Substitutions in an antibody Fv modelled against coenzyme PQQ synthesis protein D

Target, coenzyme PQQ synthesis protein D from Eubacteriales (residues unprefixed): MKLKKEFVLRRLADCNVVLYIGEGAANLNGMTTLNETGRFLWEQLQTEKTVDQLVSALREEYEVDEETAYQHVQAFTNKLKEEGYLE

Starting Fv (heavy chain H: and light chain L:, each numbered sequentially): VH: QVQLVQSGAEVKKPGSSVKVSCKASGGSFNPDNVSWVRQAPGQGLEWMGGILRSLGTINYAQKFQGRVTITADESTSTAYMELSSLRSEDTAVYYCARIGYSDTGPWGFQEFIMDIWGQGTTVTVSS VL: QSALTQPASVSASPGQSITISCTGTSSDVGLLRDVSWYQQHPGKAPKLLIFDVSNRPSGVSHRFSGSKSGNTASLTISGLQAEDEADYYCASLDYGFQWVFGTGTKVTVL

In silico complex, binder last:
């Protein structure tokens, strides 16, 4: 799985905000903001990754057990799919 | 159990200004995280503006830009909204609402919500 | 900015289910991402009913549920009761850091 290139992450004050840089950006309803864990996973998905690869990356960066990491990665990536961020 | 208490009803003449206050009761509230929303008689909810601390800025709806001023006094935990150059169309109930957020934890999403509302302040503008 | 579009009114008998739609602006990227729902009884302040599309705050009945598909969010009230007679508004925090409300839906219990 990989993020669509039209969506970019920008730091605005204390927020990590997802922006659309394609045509019609002014017509977006609902702003997506990410905490630092969300920012980390977003950056990993700039290139093609599997769920297993994301879990491995998360566990190298944070102290988290494998079962918890899988649950969080699956929840995050499922929401990205539902919101239309993934290729 | 935080409650937001707003100042009392006001009757104003056209061309004047009104300043509505919003203060926490039963706890504390950060007045730098507040929305102001109005509702004219028989009409829907209309967002006027707010303060969102995570951005360090004050945002106003374009319709009210230049007439509305939103301020906060952290020492008294009180938020204020002032609307100037009043017209009969400004007759409405004015609400304050706390801006809270949901942090869905380590899986990464945040959301801003209006989770606690004041009971409203009726402002009547008549000649 | 344009308001989110809702039906003006919906009515049903006690015990029935109703669904209220909330539609964002039309565009190829006009997905309605995060939505909250507010309930307002006559003469009362609005009350947060649903946040993040489908989450209920503590104290909100499980008869209220939310969902989203594409550019449309939905609020469903199952087992309709007289107390559900109220106005309902969806809202989103849009780009430019602006809250936008839906046009509002009056629910009538017959």
């Amino acid at each position: 799985m990989k993020l669509k290139k039209e969506f970019v992450l920008r730091r605005l004050a204390d927020c990590n905000v997802v922006l659309y840089i394609g045509e019609g950006a002014a017509n977006l309803n609902g702003m997506t903001t990410l905490n630092e864990t969300g920012r980390f996973l977003w950056e990993q998905l700039q290139t093609e990754k599997t769920v297993d690869q994301l879990v491995s990356a998360l566990r190298e960066e944070y102290e988290v057990d494998e079962e918890t990491a899988y649950q969080h990665v699956q929840a995050f990536t499922n929401k990205l799919k539902e919101e239309g961020y993934l290729e | 159990q935080v409650q937001l208490v707003q100042s009392g009803a006001e009757v104003k003449k056209p061309g004047s200004s009104v300043k509505v206050s919003c203060k926490a009761s039963g706890g504390s509230f950060n007045p730098d995280n507040v929305s102001w929303v109005r509702q004219a008689p028989g009409q829907g909810l209309e967002w006027m503006g707010g303060i969102l601390r995570s951005l360090g800025t004050i945002n106003y709806a374009q319709k009210f830009q230049g007439r509305v001023t939103i301020t906060a006094d952290e020492s008294t935990s009180t938020a204020y909204m002032e609307l100037s150059s009043l017209r009969s169309e400004d007759t409405a109930v004015y609400y304050c609402a706390r801006i809270g957020y949901s942090d869905t934890g380590p899986w990464g999403f945040q959301e801003f919500i209006m989770d606690i509302w004041g009971q409203g302040t009726t402002v009547t503008v008549s000649s | 900015q344009s308001a989110l579009t809702q039906p003006a009114s919906v009515s049903a008998s006690p015990g029935q289910s109703i669904t209220i739609s909330c539609t964002g602006t039309s565009s190829d990227v006009g997905l309605l991402r995060d939505v909250s729902w507010y309930q307002q009884h006559p003469g009362k302040a609005p009350k947060l009913l649903i946040f993040d599309v489908s989450n209920r705050p503590s104290g909100v009945s499980h008869r209220f549920s939310g969902s989203k598909s594409g550019n449309t969010a939905s609020l469903t009230i199952s087992g309709l009761q007289a107390e559900d007679e109220a106005d309902y508004y969806c809202a989103s925090l849009d780009y430019g850091f602006q809250w936008v409300f839906g046009t509002g839906t009056k629910v009538t219990v017959l």

All structures and binding outcomes described here were computed by a prediction model, not measured.

Variant 1. With H:G108->Q + L:R33->Y + L:Y95->L, the binder was predicted to bind far less tightly than the starting design. Originally, H:G108 in CDR-H3 paired its backbone with N35, L:R33 in CDR-L1 hydrogen-bonded to E83 and Y85, and L:Y95 in CDR-L3 lay against V18, L19, L28 and M31. The variant could not be placed reliably on the target, leaving the cause unresolved.

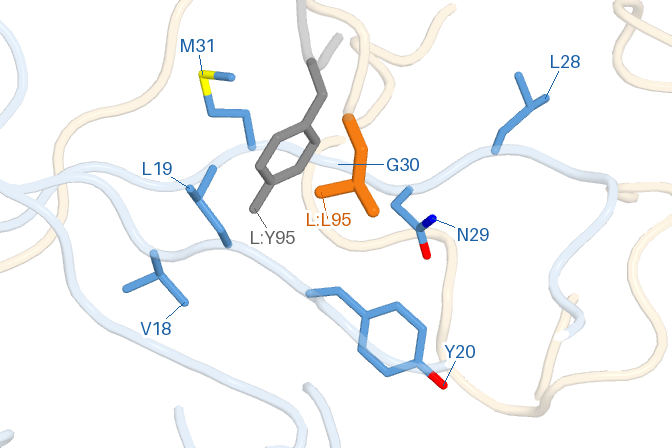
L:Y95->L near V18, L19, L28 and M31, with the old side chain gray, the new one orange and target residues blue. Throughout, dashed lines are the polar contacts of just the one model drawn; only those that persist from model to model count as bonds in the text.

Variant 2. H:S54->K + H:P106->S + H:W107->R + L:L31->I left a weaker predicted binder than the starting design. H:W107 had rested on helix residues H72 and A75. Arginine kept only A75 and brought its positive charge near K79, a plausible source of repulsion, while H:S106 still touched H72. The binder shifted, H:K54 in CDR-H2 lacked the serine's backbone bond to D14, and CDR-L1 lost several contacts with N29.

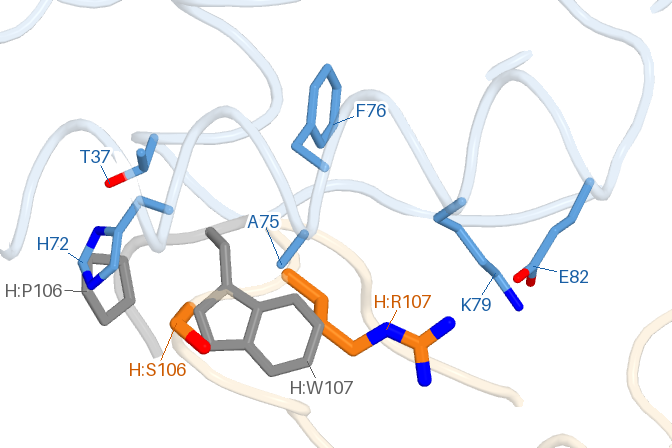
H:W107->R and H:P106->S near H72, A75, F76 and K79.

Variant 3. After H:S54->K + L:D34->H + L:D94->T, the binder was predicted to hold the target more tightly than the starting design did. L:D34 had formed a salt bridge with K79 but sat close to the like-charged E83. Histidine gave up both and hydrogen-bonded to T32, perhaps a better match for this mixed-charge patch. H:K54 kept the backbone bond to D14 and added packing on D14 and C15, whereas L:T94 lost the aspartate's bonds to N29 and G30. All three were carried forward.

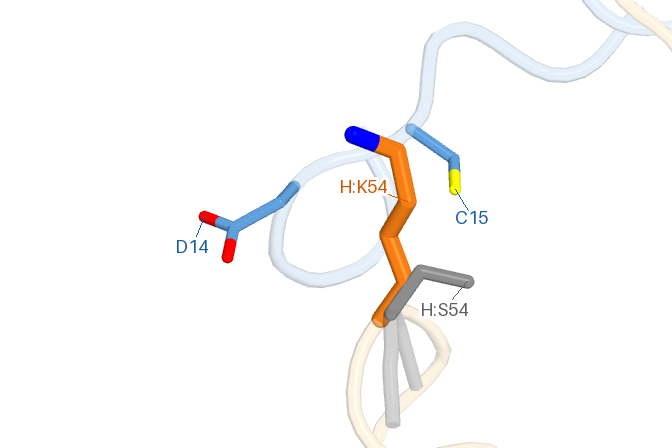
H:S54->K beside D14 and C15.

Variant 4. Versus the best design so far, H:K54->R + H:F109->L + L:L31->E was predicted to bind much worse. No dependable pose emerged. H:F109 had reached from strand residues T32 and L34 to helix residues F76 and K79, a largely nonpolar space that leucine may fill poorly. The substitutions beside D14 (H:K54) and N29 (L:L31) could also have contributed.

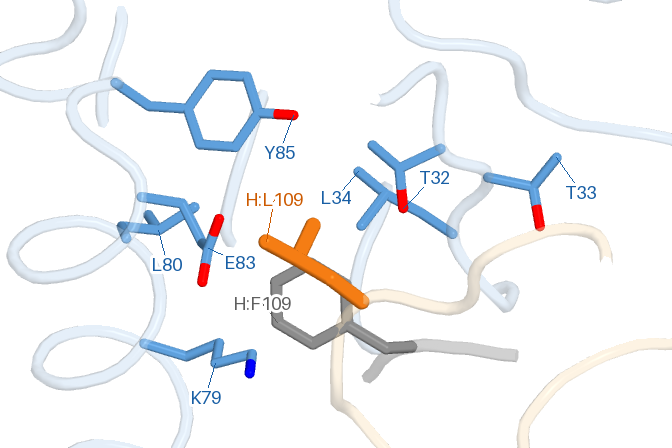
H:F109->L among T32, L34, K79 and L80.

Variant 5. L:S27->G + L:G30->Q + L:Y95->R + L:F97->K seemed to hurt predicted binding severely. L:S27 and L:G30 had only grazed the target, but L:Y95 had covered V17, V18, L19 and L28, and L:F97 had leaned on M31. Two positive charges on this nonpolar surface may have been too costly, although the model gave no trustworthy complex to confirm it.

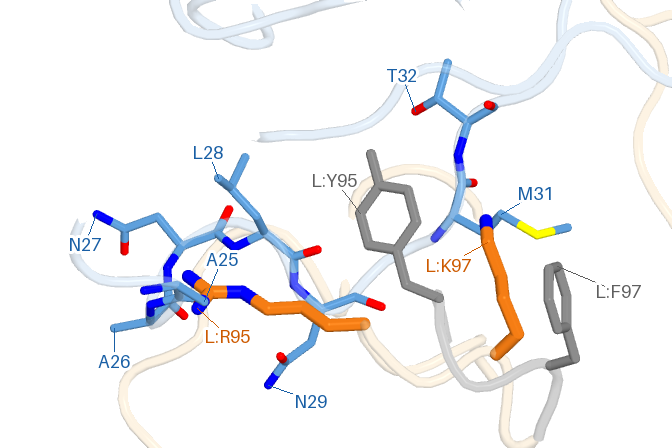
L:Y95->R and L:F97->K near N27, L28, N29 and M31, with the variant laid onto the earlier design's pose.

Variant 6. The predicted outcome of H:F109->Y + L:L31->F + L:Y95->F was a large loss of binding. H:Y109 gained a hydrogen bond to the L80 backbone but lost F76, suggesting that the added hydroxyl displaced the ring. L:F95 remained extensively packed but lacked the tyrosine's bond to the V18 backbone. L:F31 only brushed N29, and H:F112 came away from C15.

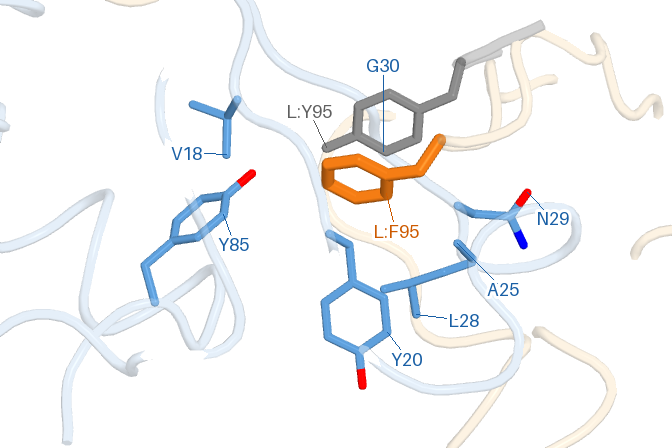
L:Y95->F near V18, Y20, L28 and N29.

Variant 7. With L:S27->A + L:G30->Y + L:L31->I + L:T94->N, the modelled binder bound far less tightly than the best design so far. L:Y30 gained packing on L28 and L:N94 on N29, while L:A27 and L:I31 made little or no contact. Elsewhere, L:Y95 lost V18 and the L:R33 backbone lost K79. A bulky ring in place of glycine may have rearranged the light-chain loops at the expense of established contacts.

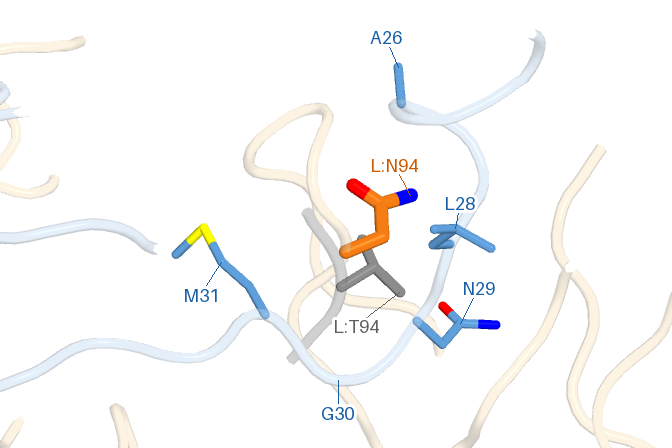
L:T94->N near L28, N29, G30 and M31.

Variant 8. H:D103->E + H:F109->M + L:G30->Q + L:R33->Y left a much weaker predicted binder, with no reliable placement. H:D103 and L:G30 had been peripheral, so the other two substitutions were the likelier causes. Methionine lacks the broad, rigid face that H:F109 set against L34 and F76, and tyrosine cannot reproduce the salt bridge between L:R33 and E83.

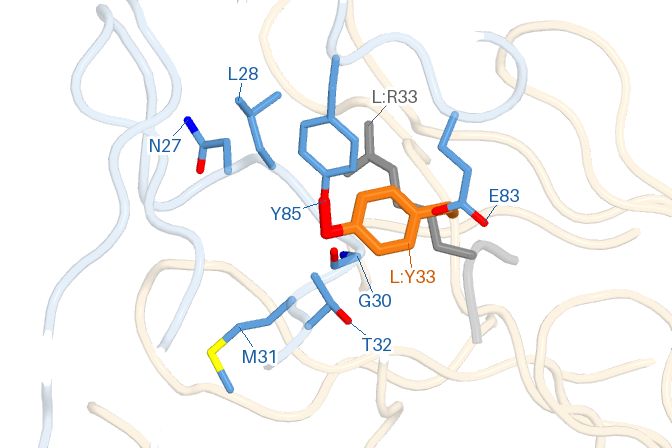
L:R33->Y near N27, E83 and Y85.

Variant 9. After H:F112->L + L:S27->D + L:R33->Q, the binder was expected to hold on far more loosely than the best design so far. L:Q33 still touched E83 but lost the arginine's salt bridge, hydrogen bonds and packing on Y85. H:L112 barely reached M31, whereas phenylalanine had covered both C15 and M31. A new bond from the L:D27 backbone to N29 apparently could not compensate.

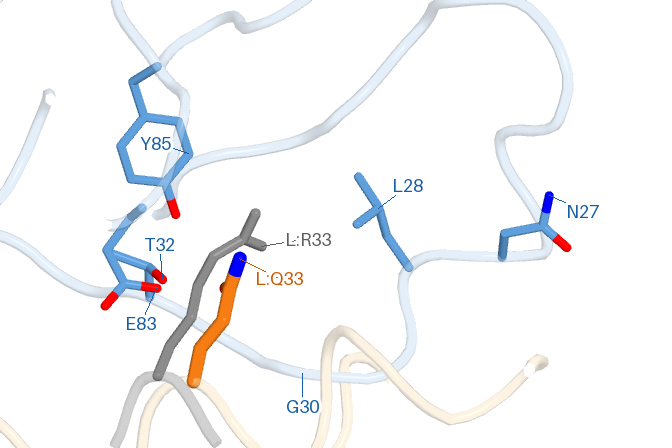
L:R33->Q near N27, E83 and Y85.

Variant 10. Versus the best design so far, H:G56->K + H:F109->I + L:D28->S + L:H34->Y bound far worse in the prediction. H:I109 kept T32 and L34 but no longer reached F76 or K79 on the helix. L:Y34 exchanged the histidine's bond to T32 for packing on E83, L:S28 lost N29, and H:K56 settled against A13. The binder moved and lost backbone bonds to D14, T33 and N35, consistent with weakened anchoring.

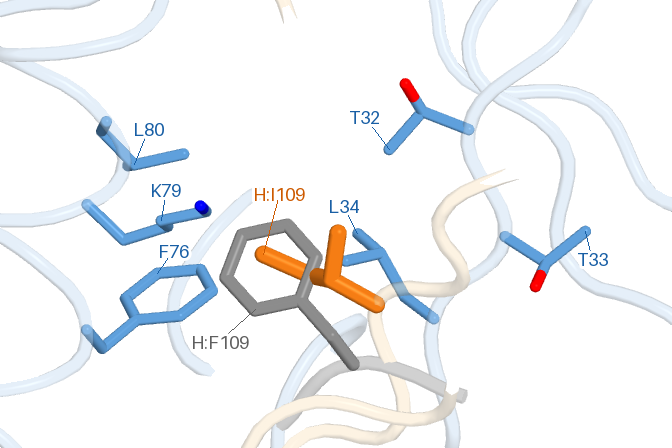
H:F109->I among T32, L34, F76 and K79.

Variant 11. H:P106->D + H:F109->V + L:G30->Y appeared very damaging to predicted binding, and the pose was uncertain. Of the replaced residues, only H:F109 had made substantial contact, and valine is probably too short to bridge L34 and F76. The added charge in CDR-H3 and added bulk in CDR-L1 may also have mattered.

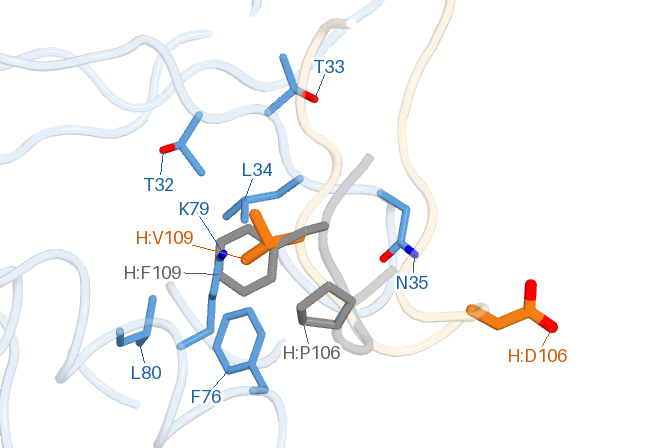
H:F109->V and H:P106->D near L34, N35, F76 and K79.

Variant 12. The computed outcome of H:K54->W + H:F109->V + H:Q110->L was a steep loss of binding. Besides shrinking H:F109, the variant put nonpolar side chains at two positions whose backbones had bonded to the target, H:K54 to D14 and H:Q110 to T33. Without a credible complex, their effects could not be separated.

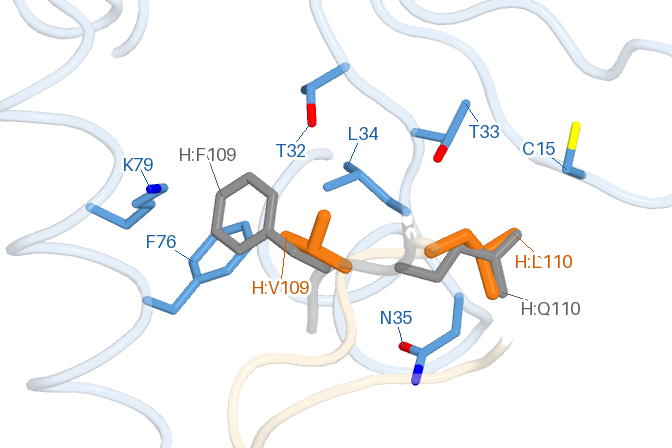
H:F109->V and H:Q110->L near T33, L34, N35 and F76.

Variant 13. With H:P106->V + H:W107->P + H:Q110->E, the binder was predicted to bind more tightly than the best design so far. H:P106 had by then no steady contact, whereas valine packed on A75 and K79. H:P107 touched both H72 and A75, where tryptophan had retained only H72. H:E110 preserved the backbone bonds to T33 and lay against L34 and N35. Compact nonpolar residues may have seated CDR-H3 better on the helix. All three were carried forward.

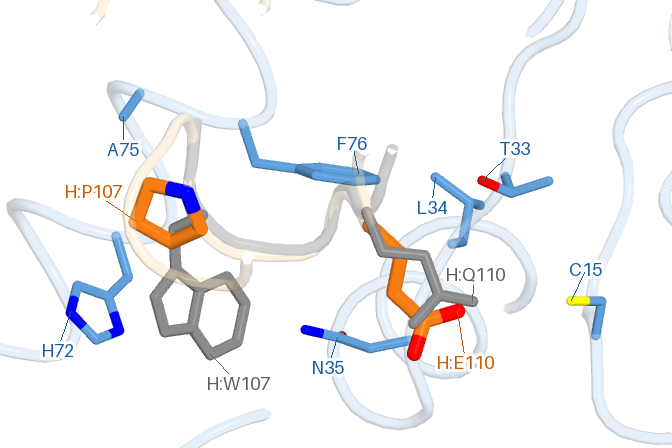
H:Q110->E and H:W107->P near T33, N35, H72 and A75.

Variant 14. H:F29->I + L:L93->F + L:Y95->V + L:F97->K left a stronger predicted binder, and all four were kept. L:F93 retained the leucine's backbone bond and packing with M31. L:V95 kept the backbone bond to N29 but traded L19 and L28 for N27 and M31. L:K97 gave up L12 and scarcely touched M31, so that aromatic ring was dispensable here. Neither residue at H:29, in CDR-H1, made steady contact. H:Y101 newly packed on C15 and hydrogen-bonded to T33, which suggested a partly indirect benefit.

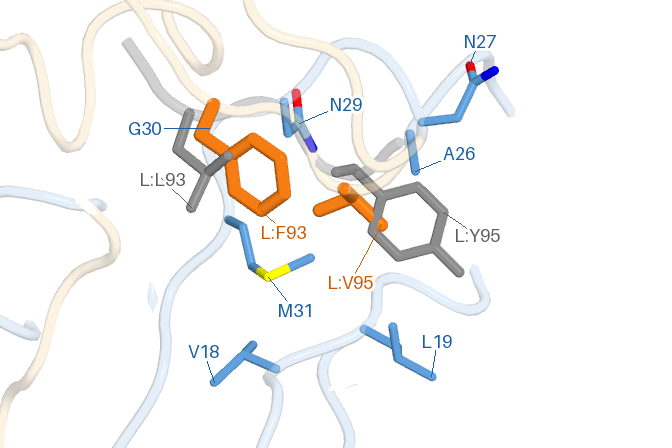
L:Y95->V and L:L93->F near L19, N27, N29 and M31.

Variant 15. After H:L55->M + H:V106->E + H:E111->T, the modelled binder held on much more loosely than the best design so far. H:M55 added L12 and V17 to the leucine's contacts with C15 and M31, but H:Y101 lost C15 and T33, possibly through crowding. H:E106 lost A75 and touched K79 without forming a salt bridge. H:T111, like the glutamate before it, only skimmed T33.

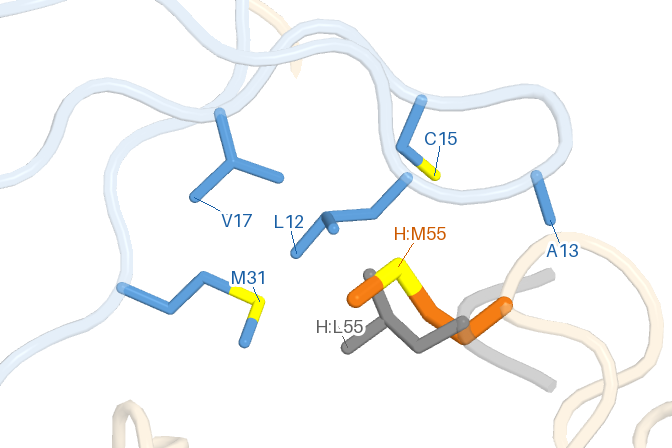
H:L55->M near L12, C15, V17 and M31.

Variant 14, which combined its own substitutions with those of variants 3 and 13, was the best design overall. It had a confidently modelled interface and was predicted to bind far better than the starting design.

Final design: VH: QVQLVQSGAEVKKPGSSVKVSCKASGGSINPDNVSWVRQAPGQGLEWMGGILRKLGTINYAQKFQGRVTITADESTSTAYMELSSLRSEDTAVYYCARIGYSDTGVPGFEEFIMDIWGQGTTVTVSS VL: QSALTQPASVSASPGQSITISCTGTSSDVGLLRHVSWYQQHPGKAPKLLIFDVSNRPSGVSHRFSGSKSGNTASLTISGLQAEDEADYYCASFTVGKQWVFGTGTKVTVL

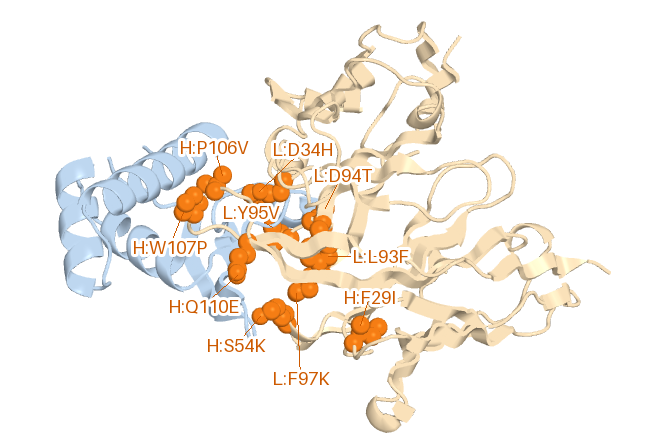
The final complex, with the target pale blue, the binder pale orange and side chains that differ from the start shown as orange spheres.

Because substitutions were always made in groups, preferences at single positions remained inferences. The predictions favored phenylalanine at H:109, set among T32, L34, F76, K79 and L80, and arginine at L:33, engaging E83 and Y85. Every variant that replaced either fared much worse. They also favored preserving the backbone bonds from H:54 to D14, H:108 to N35, H:110 to T33, L:93 to M31 and L:95 to N29.

Around this core, the predictions favored compact nonpolar residues at H:106 and H:107 against the helix, histidine at L:34 beside T32, and a polar side chain at H:110. C15 and M31 were best covered by hydrophobic or aromatic residues at H:55, H:101, H:112 and L:93. Valine served at L:95 alongside phenylalanine at L:93, while L:D52 and the framework residue L:K68 supplied opposite charges for K79 and E83. The changes to avoid, on these predictions, were arginine at H:107 near K79, acidic residues at H:106, larger residues in place of L:G30, and extra packing gained at the cost of existing hydrogen bonds.